# Study guide: a minibinder against an anti-sigma factor antagonist

The target is an anti-sigma factor antagonist from Planosporangium, possibly one domain of the full protein.

Target sequence: MSGLQREKIMAGVITRADPVRSTTTIELHGEFDLAAVDHLRHALVETIMRDRPGHLTVHLSAVTFMDSTCVGTLVAAYQTADDVGVGFSVTGAQPFLTRVLATSGLHQLFAGHHSA

Starting binder sequence, 94 residues: MRKKKKKEAIKALYKLLKDPEISKIENKEIREALKELQEAAKKGEDDADIIIAAHKLIIYLLIYQKKALNNKYFLEFAKALSRFQKQVQKEINS

In silico complex, binder last:
Amino acid sequence: MSGLQREKIMAGVITRADPVRSTTTIELHGEFDLAAVDHLRHALVETIMRDRPGHLTVHLSAVTFMDSTCVGTLVAAYQTADDVGVGFSVTGAQPFLTRVLATSGLHQLFAGHHSA
Amino acid sequence: MRKKKKKEAIKALYKLLKDPEISKIENKEIREALKELQEAAKKGEDDADIIIAAHKLIIYLLIYQKKALNNKYFLEFAKALSRFQKQVQKEINS
Repeated sequence: MSGLQREKIMAGVITRADPVRSTTTIELHGEFDLAAVDHLRHALVETIMRDRPGHLTVHLSAVTFMDSTCVGTLVAAYQTADDVGVGFSVTGAQPFLTRVLATSGLHQLFAGHHSA
Repeated sequence: MRKKKKKEAIKALYKLLKDPEISKIENKEIREALKELQEAAKKGEDDADIIIAAHKLIIYLLIYQKKALNNKYFLEFAKALSRFQKQVQKEINS
């Protein structure tokens, strides 16, 4: 059980923290629409405000669908992270979502200045 | 049922744009996103391009008019757009 205690599994959201490197990855799974907004926002904001990692990465490779309300939730999380000095990036988006991010001007924002 | 989902999203968009809380917004970024959406629809662009333009509108509403999550017409448009998008993505990925 000890290894699993660093991993919080919620419906469609898996949080993996590395306290030694001060990094956290949130892996999203499945479909994200308006019904998921509160759940997604809560997970993101709690990680940013409570855990205060040096960097938070949101990994989208297992996301089969994400609508505009959930993309907007990611933007709000970026703004929160920026306010408190947490690095923030979004990776692994499938082609359609990548076009959404690029057209909305978010691709460069979410790529960030990759904190090293 | 792409055509039905598209009609539902367009109907919801018209209701949203008639709401004074939305129609009176003067924010430049939101107005430009709306213009881009109208131009994509007018040009007869494919549905993916229309959905991408609608994404920009919704995202900018959420950024610059944060109370939009409490507006019932915004929520109905977001739901209708989500259903339309899901249908289009199924057909792209098939």

Every structure and every outcome below is computed by a prediction model; none has been measured in an assay.

## 1. Positions 63, 85 and 89

What happens when the binder takes methionine in place of Ile63 on helix 4, together with valine in place of Gln85 and glutamate in place of Gln89 on helix 5?

The candidate ranks far lower than the starting design, so none of the three substitutions is kept. In the starting design, Ile63 rests against the target's Val75, while Gln85 and Gln89 both lie against the target's Phe65 and Phe96. Gln85 also hydrogen-bonds to the backbone of target Met66. With the substitutions, the model no longer settles on a reliable placement for the binder, so the new contacts can't be read. One inference is that valine, being nonpolar, cannot replace the hydrogen bond of Gln85, but the shared blame cannot be divided.

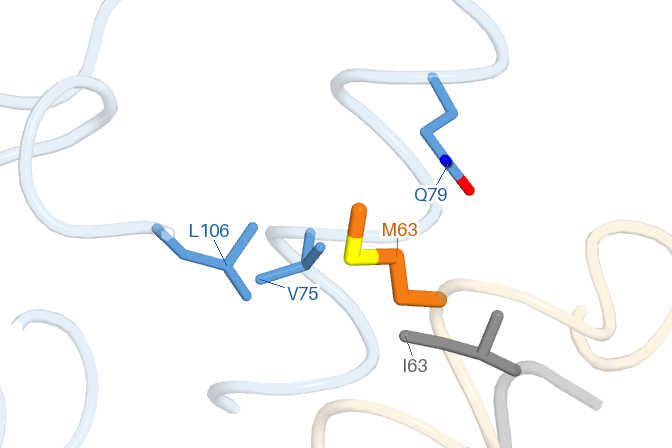
Close-up of methionine in place of Ile63, with the old side chain gray, the new one orange and the target's Val75, Gln79 and Leu106 blue. Dashes in these pictures mark polar contacts in a single prediction; a bond that most other predictions lack is treated as absent in the text.

## 2. Positions 48, 59 and 89

How does the starting design respond to isoleucine in place of Ala48 and histidine in place of Ile59, both on helix 4, plus valine in place of Gln89 on helix 5?

Computed binding goes down by a large margin, and the starting design stays the best so far. Before the change, Ala48 only grazes the target's Phe96 and Arg99, Ile59 sits against target Val71 and Leu106, and Gln89 covers Phe65 and Phe96. Afterwards the binder has no dependable predicted position on the target. Histidine is more polar than isoleucine and probably suits the nonpolar Val71 and Leu106 less well, though the other two substitutions may matter as much.

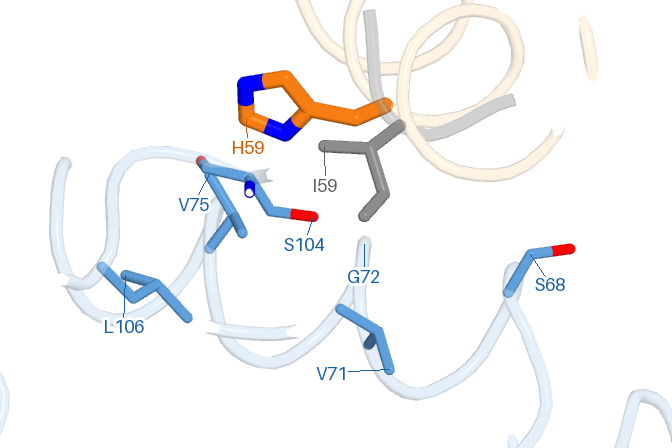
Close-up of histidine in place of Ile59, with the target's Ser68, Val71, Gly72, Val75, Ser104 and Leu106.

## 3. Position 55

Can the middle of helix 4 carry a large aromatic side chain, tryptophan in place of His55?

This candidate ranks lower, and His55 stays. The histidine lies against the target's Asp67, Ser68 and Val100. Tryptophan keeps all three neighbors and adds target Met66, Val71 and Leu97, so a wider contact surface does not bring a better rank here. A likely reading is that the bulk of the side chain costs more than its extra contacts return.

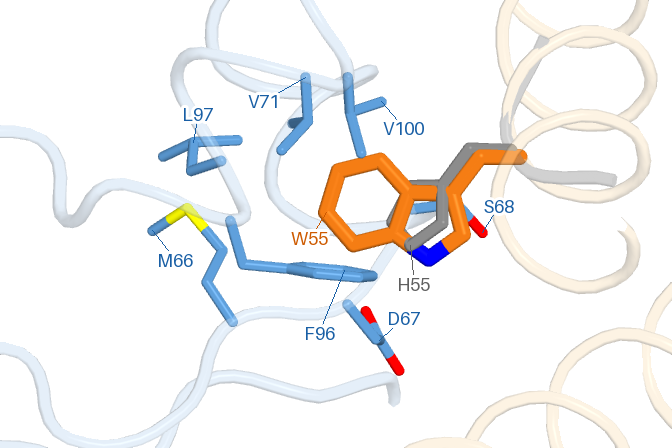
Close-up of tryptophan in place of His55, with the target's Met66, Asp67, Ser68, Val71, Phe96, Leu97 and Val100.

## 4. Positions 48, 55 and 86

What if serine in place of Ala48 and leucine in place of His55, on helix 4, are joined by arginine in place of Lys86 on helix 5?

Computed binding goes down, and all three substitutions are dropped. Ser48 loses even the slight touch that Ala48 had with the target. Leu55 gives up target Asp67 but gains Phe96, keeping Ser68 and Val100. Arg86 holds the salt bridge that Lys86 makes with target Glu31, adds one with Asp33, and still rests on Phe65. Gln89 loses its contact with Phe96. The gain in charge pairing sits beside a lower rank, and the contacts do not show which substitution is responsible.

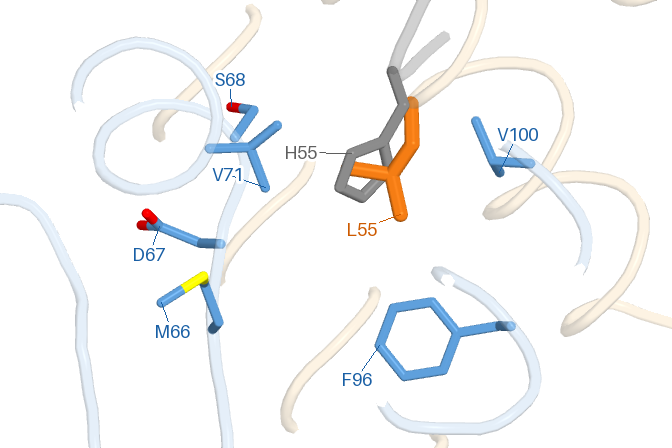
Close-up of leucine in place of His55, with the target's Met66, Asp67, Ser68, Val71, Phe96 and Val100.

## 5. Positions 56, 59 and 81

Where does the binder rank with arginine in place of Lys56 and alanine in place of Ile59 on helix 4, and phenylalanine in place of Leu81 on helix 5?

It ranks about level with the best design so far, which remains unchanged. Arg56 gains a hydrogen bond to the backbone of target Ser104, where Lys56 merely skims Thr103 and Ser104. Ala59 is left with a faint touch on Gly72 and Leu106, in place of Ile59's contact with Val71 and Leu106. Phe81 loses the light brush that Leu81 has with Ser68. Elsewhere, binder His55 gains Val71, Ile52 loses Phe96, and Tyr60 loses its hydrogen bond to the backbone of Ser104. Gains and losses may simply offset one another.

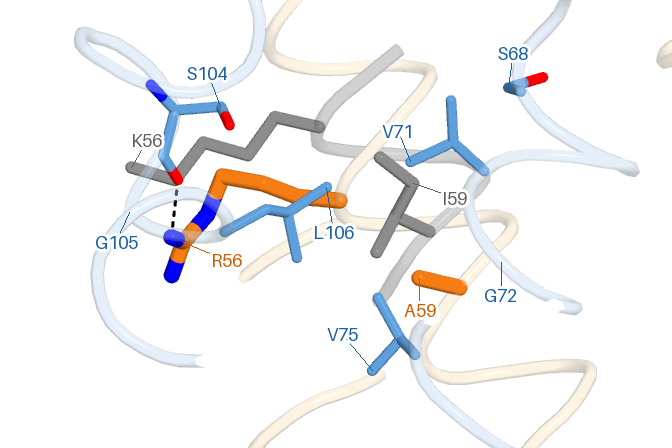
Close-up of alanine in place of Ile59 and arginine in place of Lys56, with the target's Ser68, Val71, Gly72, Val75, Ser104, Gly105 and Leu106.

## 6. Positions 55, 64 and 86

Does the picture differ when leucine in place of His55 and arginine in place of Lys86 come with glutamine in place of Tyr64 on helix 4?

The candidate ranks lower, and the binder keeps His55, Tyr64 and Lys86. Leu55 stays on target Ser68 and Val100 but leaves Asp67. Arg86 pairs with both Glu31 and Asp33 while still lying on Phe65. Position 64 has no lasting contact with the target before or after, so its part in the result, if any, is not visible at the interface. Ile59 also loses target Leu106. These contacts leave the lower rank largely unexplained.

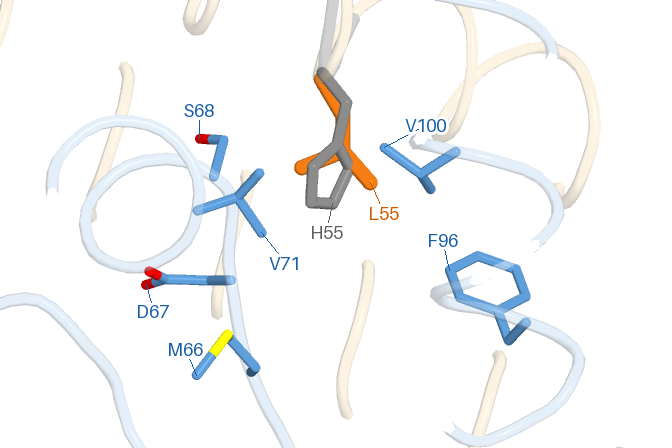
Close-up of leucine in place of His55, with the target's Met66, Asp67, Ser68, Val71, Phe96 and Val100, in the candidate that also changes Tyr64.

## 7. Positions 55, 84 and 86

And if the third partner is instead tyrosine in place of Phe84 on helix 5, alongside leucine in place of His55 and arginine in place of Lys86?

Computed binding goes down here too, and nothing is carried forward. Neither Phe84 nor Tyr84 holds on to the target. Leu55 again trades the contact with target Asp67 for nothing new, keeping Ser68 and Val100, and Arg86 reaches both Glu31 and Asp33. Leucine at position 55 is a plausible source of the drop, but arginine accompanies it, so this candidate cannot separate them.

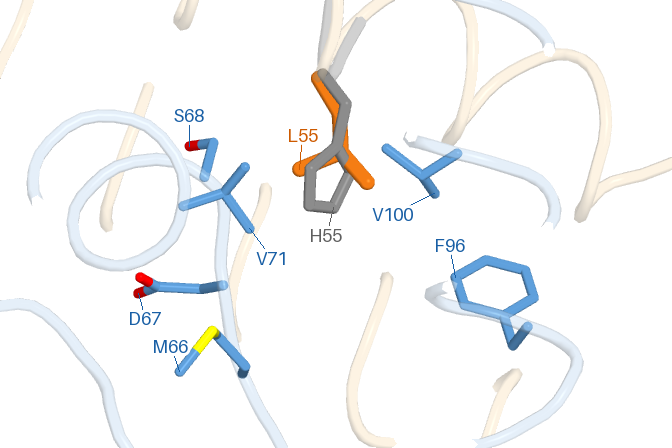
Close-up of leucine in place of His55, with the target's Met66, Asp67, Ser68, Val71, Phe96 and Val100, in the candidate that also changes Phe84.

## 8. Position 85

What does helix 5 lose or gain from a single substitution, methionine in place of Gln85?

The candidate ranks lower, so Gln85 is retained. Gln85 rests on target Phe65 and Phe96 and hydrogen-bonds to the backbone of Met66. Met85 keeps Phe65 and picks up Asp67, but loses Phe96 and that hydrogen bond. Nearby, binder Gln89 gains a hydrogen bond to the backbone of target Thr64 and loses Phe96. Because methionine's side chain is nonpolar, the missing hydrogen bond is a reasonable explanation for the lower rank.

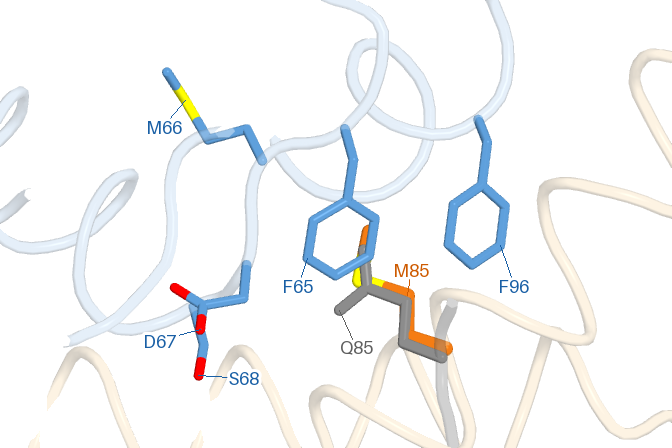
Close-up of methionine in place of Gln85, with the target's Phe65, Met66, Asp67, Ser68 and Phe96.

## 9. Position 55

What if the side chain on helix 4 shrinks instead, with alanine in place of His55 and no other change?

The candidate ranks higher and becomes the best design so far, so Ala55 is carried forward. Alanine touches only target Val100, giving up Asp67 and Ser68. Its neighbors rearrange: Ile58 and Leu62 each gain target Thr69, and Ile59 gains Gly72 while losing Leu106. Gln89 loses Phe96. A small, nonpolar residue probably suits this spot beside Val100 and leaves the neighboring side chains more room.

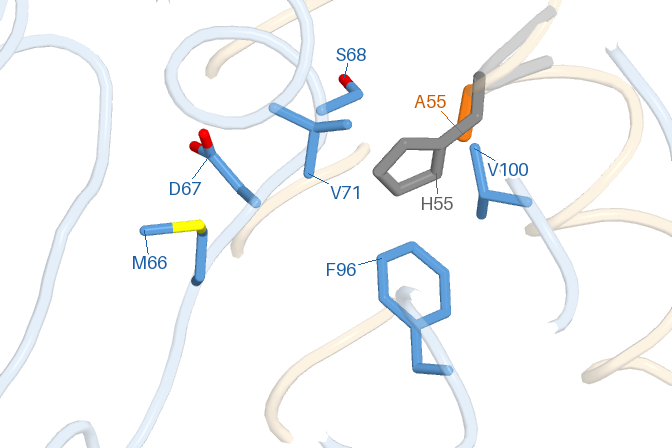
Close-up of alanine in place of His55, with the target's Met66, Asp67, Ser68, Val71, Phe96 and Val100.

## 10. Positions 51, 52 and 89

With Ala55 in place, how does the binder take tryptophan in place of Ile51 and histidine in place of Ile52 on helix 4, plus isoleucine in place of Gln89 on helix 5?

It ranks far lower, and the best design so far is unchanged. The whole binder sits differently on the target. Trp51 keeps Phe96, adds Val100 and hydrogen-bonds through its own backbone to target Ser68. His52 is left with Ser104, whereas Ile52 lies against Phe96, Arg99, Val100 and Thr103. Ile89 rests more firmly on Phe65 and Phe96 than Gln89 does. Ala55 loses Val100, Lys56 loses Ser104, Ile59 exchanges Val71 for Val75, and binder Lys66 comes near the target's Arg41, which is also positive. Losing the nonpolar contacts of Ile52 may weigh heavily, but the three substitutions are not separated.

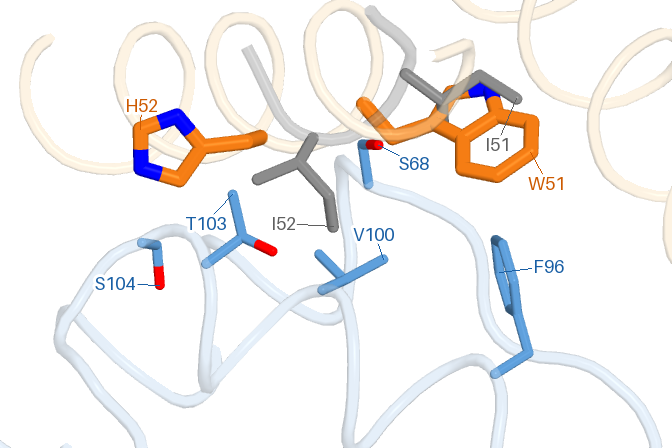
Close-up of histidine in place of Ile52 and tryptophan in place of Ile51, the old binder laid onto the new pose, with the target's Ser68, Phe96, Val100, Thr103 and Ser104.

## 11. Positions 52, 85 and 89

What follows from lysine in place of Ile52 on helix 4, with methionine in place of both Gln85 and Gln89 on helix 5?

Computed binding goes down sharply, and all three original residues stay. Ile52 has its broad contact with target Phe96, Arg99, Val100 and Thr103. Gln85 has Phe65, Phe96 and the hydrogen bond to the backbone of Met66, while Gln89 just skims the two phenylalanines. In the candidate, the model finds no placement it can stand behind. Lysine brings a positive charge to a position next to the target's positive Arg99, a likely but unproven contributor.

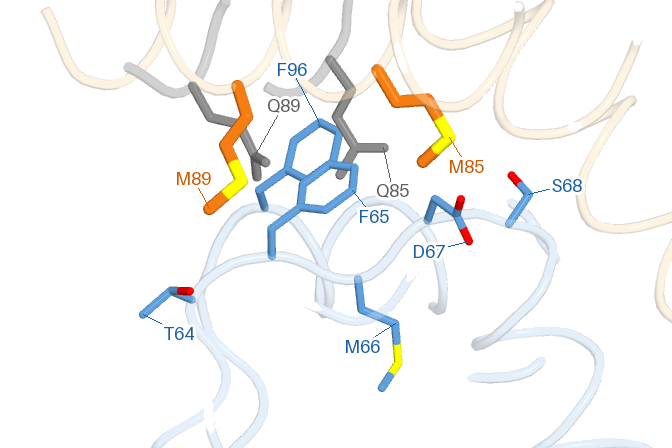
Close-up of methionine in place of Gln85 and Gln89, with the target's Thr64, Phe65, Met66, Asp67, Ser68 and Phe96.

## 12. Positions 62, 69 and 86

How does the binder rank with isoleucine in place of Leu62 on helix 4, phenylalanine in place of Leu69 in the loop before helix 5, and arginine in place of Lys86 on helix 5?

It ranks higher, and all three substitutions join Ala55 in the best design so far. Ile62 keeps target Thr69 and adds Gly72. Phe69 lies against Leu34, Val37 and Thr69, where Leu69 hardly reaches Leu34. Arg86 keeps its salt bridge to Glu31 and its contact with Phe65, and adds a salt bridge to Asp33. Ile63 also gains Gln79. The larger nonpolar surface of phenylalanine plausibly helps beside Leu34 and Val37, but the credit belongs to the set.

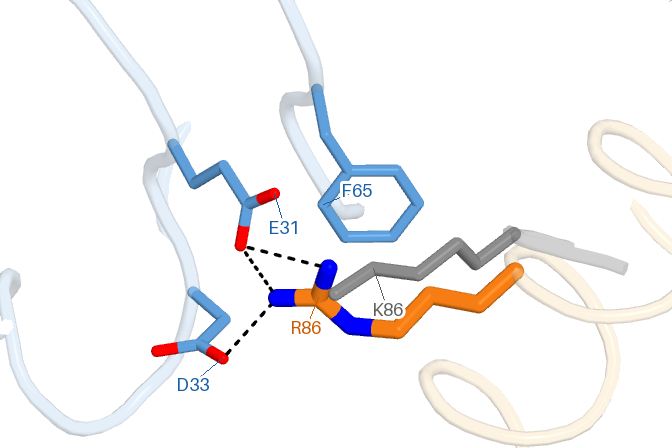
Close-up of arginine in place of Lys86, with the target's Glu31, Asp33 and Phe65.

## 13. Positions 55, 62 and 86

What is the effect of phenylalanine in place of Ala55, while leucine in place of Ile62 and lysine in place of Arg86 bring back two starting residues?

The candidate ranks lower, so Ala55, Ile62 and Arg86 remain. Phe55 keeps target Phe96 and Val100 and adds Asp67, Ser68 and Val71. Leu62 loses Thr69 but keeps Gly72, and Lys86 loses Asp33 but keeps Glu31 and Phe65. Around them, Lys56 loses its hydrogen bond to the backbone of Thr103, Ile58 loses Thr69 and Ile59 loses Gly72. The bulk of phenylalanine may disturb these neighbors, though the other two substitutions could share in the drop.

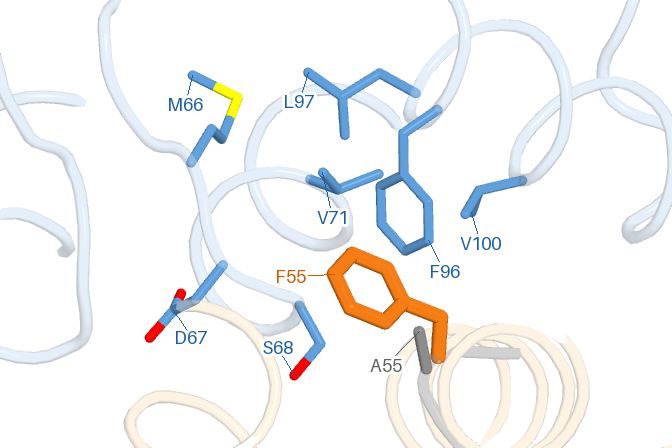
Close-up of phenylalanine in place of Ala55, with the target's Met66, Asp67, Ser68, Val71, Phe96, Leu97 and Val100.

## 14. Positions 52, 78 and 89

Where does the binder end up with lysine in place of Ile52 on helix 4, and leucine in place of Ala78 and lysine in place of Gln89 on helix 5?

It ranks far lower, and the best design so far stands. The binder settles in a shifted position. Lys52 keeps target Phe96 and Val100 but loses Thr103, and its positive charge now lies close to that of Arg99. Leu78 gains a firm contact with Thr69, and Lys89 adds a hydrogen bond to the backbone of Thr64 while staying on Phe65. Gln85 gains hydrogen bonds to Ser68, and Ile59 gains Leu106. Against that, Asp49 loses its salt bridge with Arg99, Lys56 its hydrogen bond to the backbone of Thr103, and Ile58 its contact with Thr69. Charge repulsion at Arg99 is a reasonable suspect, not an isolated cause.

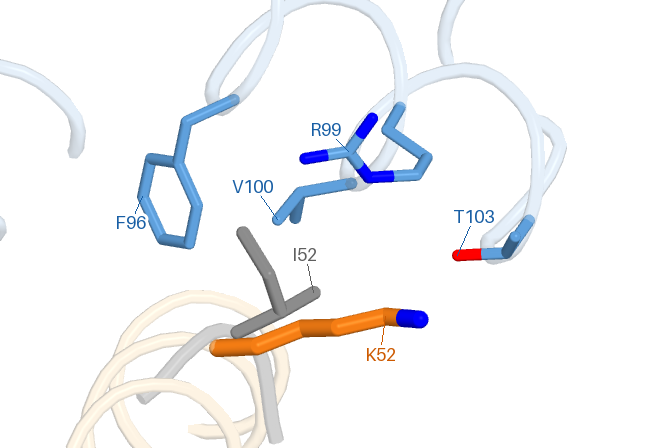
Close-up of lysine in place of Ile52, with the target's Phe96, Arg99, Val100 and Thr103.

## 15. Positions 69, 85 and 86

Can the binder accept lysine in place of Phe69 in the loop, with leucine in place of Gln85 and serine in place of Arg86 on helix 5?

Computed binding goes down by a large margin, and none of these is adopted. Phe69 rests on target Leu34, Val37 and Thr69; Gln85 touches Phe65 and Phe96 and hydrogen-bonds to the backbone of Met66; Arg86 pairs with Glu31 and Asp33 and lies on Phe65. The model cannot place the changed binder with confidence. Charged lysine is probably a poor match for Leu34 and Val37, but all three sites change together.

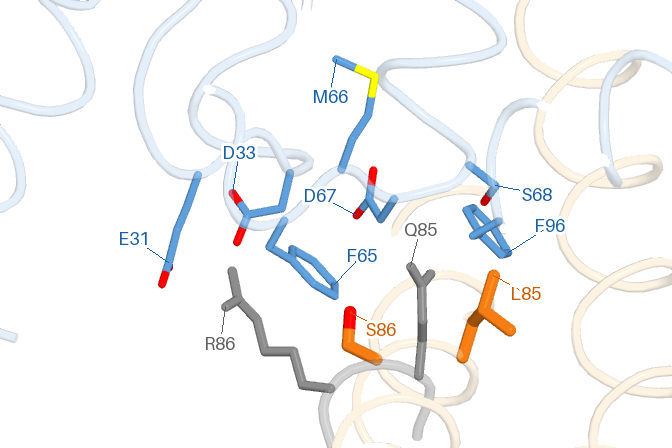
Close-up of leucine in place of Gln85 and serine in place of Arg86, the variant laid onto the earlier design's pose, with the target's Glu31, Asp33, Phe65, Met66, Asp67, Ser68 and Phe96.

## 16. Position 81

Does it matter if helix 5 carries histidine in place of Leu81?

Hardly: the candidate ranks about the same, and Leu81 stays. Both side chains make only a marginal contact with target Ser68. Gln89 gains Phe96, while Ile58 loses Thr69 and Ile63 loses Gln79. A position this lightly engaged probably has little influence on the predicted interface.

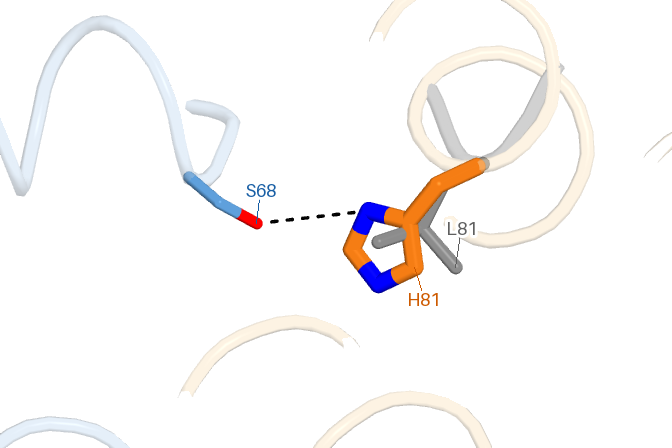
Close-up of histidine in place of Leu81, with the target's Ser68.

## 17. Position 59

What does an aromatic ring do on helix 4, with phenylalanine in place of Ile59?

The candidate ranks lower, and Ile59 is kept. Phe59 retains target Gly72 and gains Thr103 and Ser104, but loses Val71. Gln89 gains Phe96. In exchange, Ala55 loses Val100, and both Lys56 and Tyr60 lose their hydrogen bonds to the target backbone, at Thr103 and Ser104 respectively. The larger ring probably crowds out those neighboring contacts.

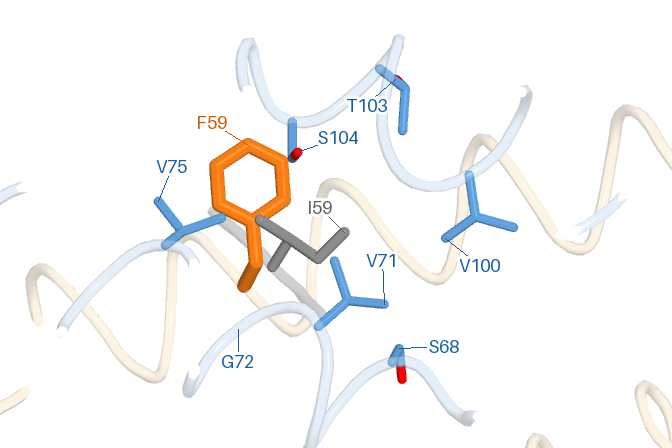
Close-up of phenylalanine in place of Ile59, with the target's Ser68, Val71, Gly72, Val75, Val100, Thr103 and Ser104.

## 18. Position 86

How much rests on the charge of helix 5, tested by methionine in place of Arg86?

The candidate ranks level with the best design so far, which keeps Arg86. Methionine has no charge, so the salt bridges to target Glu31 and Asp33 disappear, yet the contact with Phe65 remains. The likely lesson is that these salt bridges add little to the prediction as long as that contact holds.

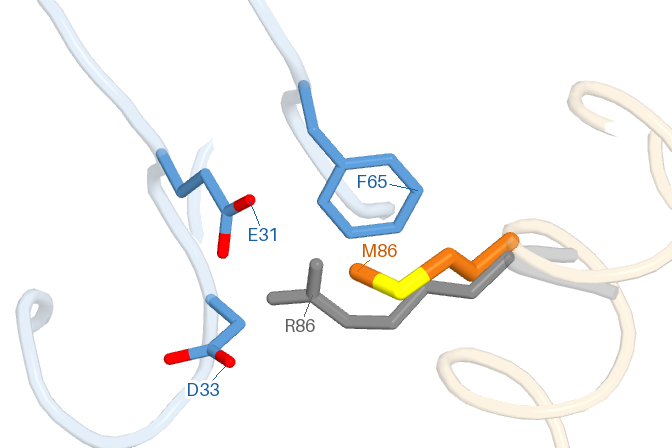
Close-up of methionine in place of Arg86, with the target's Glu31, Asp33 and Phe65.

## 19. Positions 51, 60 and 69

What becomes of the binder with arginine in place of Ile51 and valine in place of Tyr60 on helix 4, and leucine in place of Phe69 in the loop?

It ranks far lower, and the best design so far is untouched. Arg51 makes a fuller contact with target Phe96 than Ile51 does. Val60 loses everything Tyr60 has at Ser104, including the hydrogen bond to its backbone, and Leu69 lets go of Leu34, Val37 and Thr69. Ile59 loses Val71 and Gly72, and Ile62 swaps Thr69 for Ala76. Gln85 gains Asp67 and a hydrogen bond to the backbone of Ser68. Valine cannot make tyrosine's side-chain hydrogen bond, which may contribute, but no single substitution can be blamed.

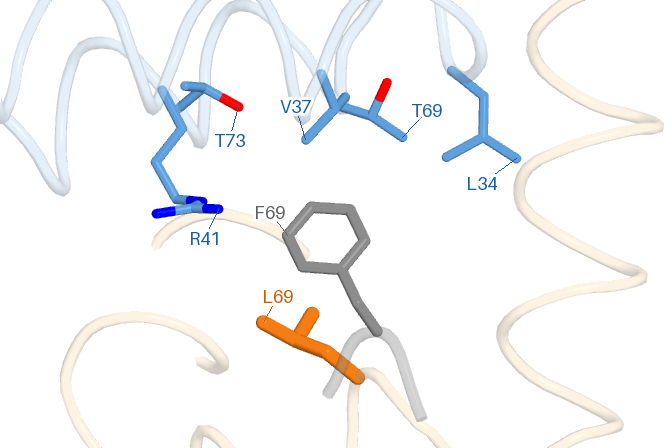
Close-up of leucine in place of Phe69, with the target's Leu34, Val37, Arg41, Thr69 and Thr73.

## The best design overall

The best design is the one that carries alanine in place of His55, isoleucine in place of Leu62, phenylalanine in place of Leu69 and arginine in place of Lys86. It ranks far higher than the starting design, and its predicted interface is a confident one.

Final binder sequence: MRKKKKKEAIKALYKLLKDPEISKIENKEIREALKELQEAAKKGEDDADIIIAAAKLIIYLIIYQKKAFNNKYFLEFAKALSRFQRQVQKEINS

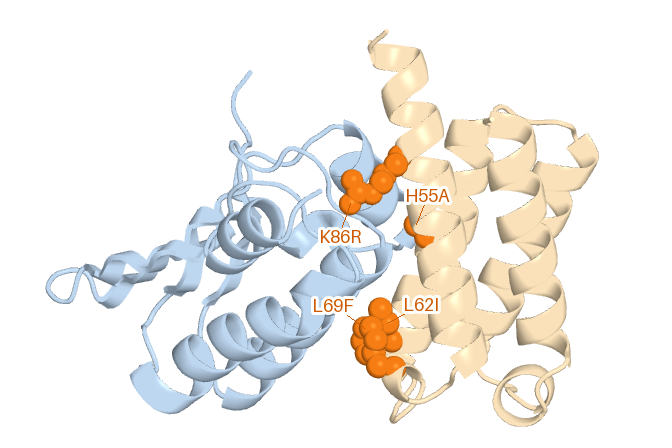
The whole final complex, with the target pale blue, the binder pale orange and the side chains that differ from the start shown as orange spheres.

## What this target wants from a binder

The predictions favor a helix 4 with a mostly nonpolar face. Position 55 gives the clearest lesson: alanine alone ranks higher than histidine, tryptophan alone ranks lower, and candidates with leucine or phenylalanine there also fall. Keep it small beside the target's Val100. At position 59, isoleucine suits Val71 and Gly72; phenylalanine alone ranks lower, while alanine is tolerated in a mixed candidate.

Ile52 spans the target's Phe96, Arg99, Val100 and Thr103. Every candidate with histidine or lysine there falls far, always with other substitutions, so the advice to stay nonpolar and avoid positive charge near Arg99 is likely rather than proven. Tyr60, with its hydrogen bond at Ser104, is worth keeping on similar, unisolated evidence.

On helix 5, position 85 favors glutamine, which can both lie against Phe65 and Phe96 and hydrogen-bond to the backbone of Met66. Methionine alone ranks lower, and the mixed candidates with valine, leucine or methionine fall far. Gln89 is also best left alone, although no substitution there is tested by itself.

In the loop, phenylalanine at position 69 covers the target's Leu34 and Val37. It arrives in a successful set, and candidates that replace it with lysine or leucine fall far, but its own share is never isolated.

Position 86 is more forgiving: arginine pairs with Glu31 and Asp33, yet methionine ranks level, so contact with Phe65 may be enough. Position 81 also has freedom. Above all, the predictions do not reward contact for its own sake: a larger side chain can touch more of this target and still rank lower.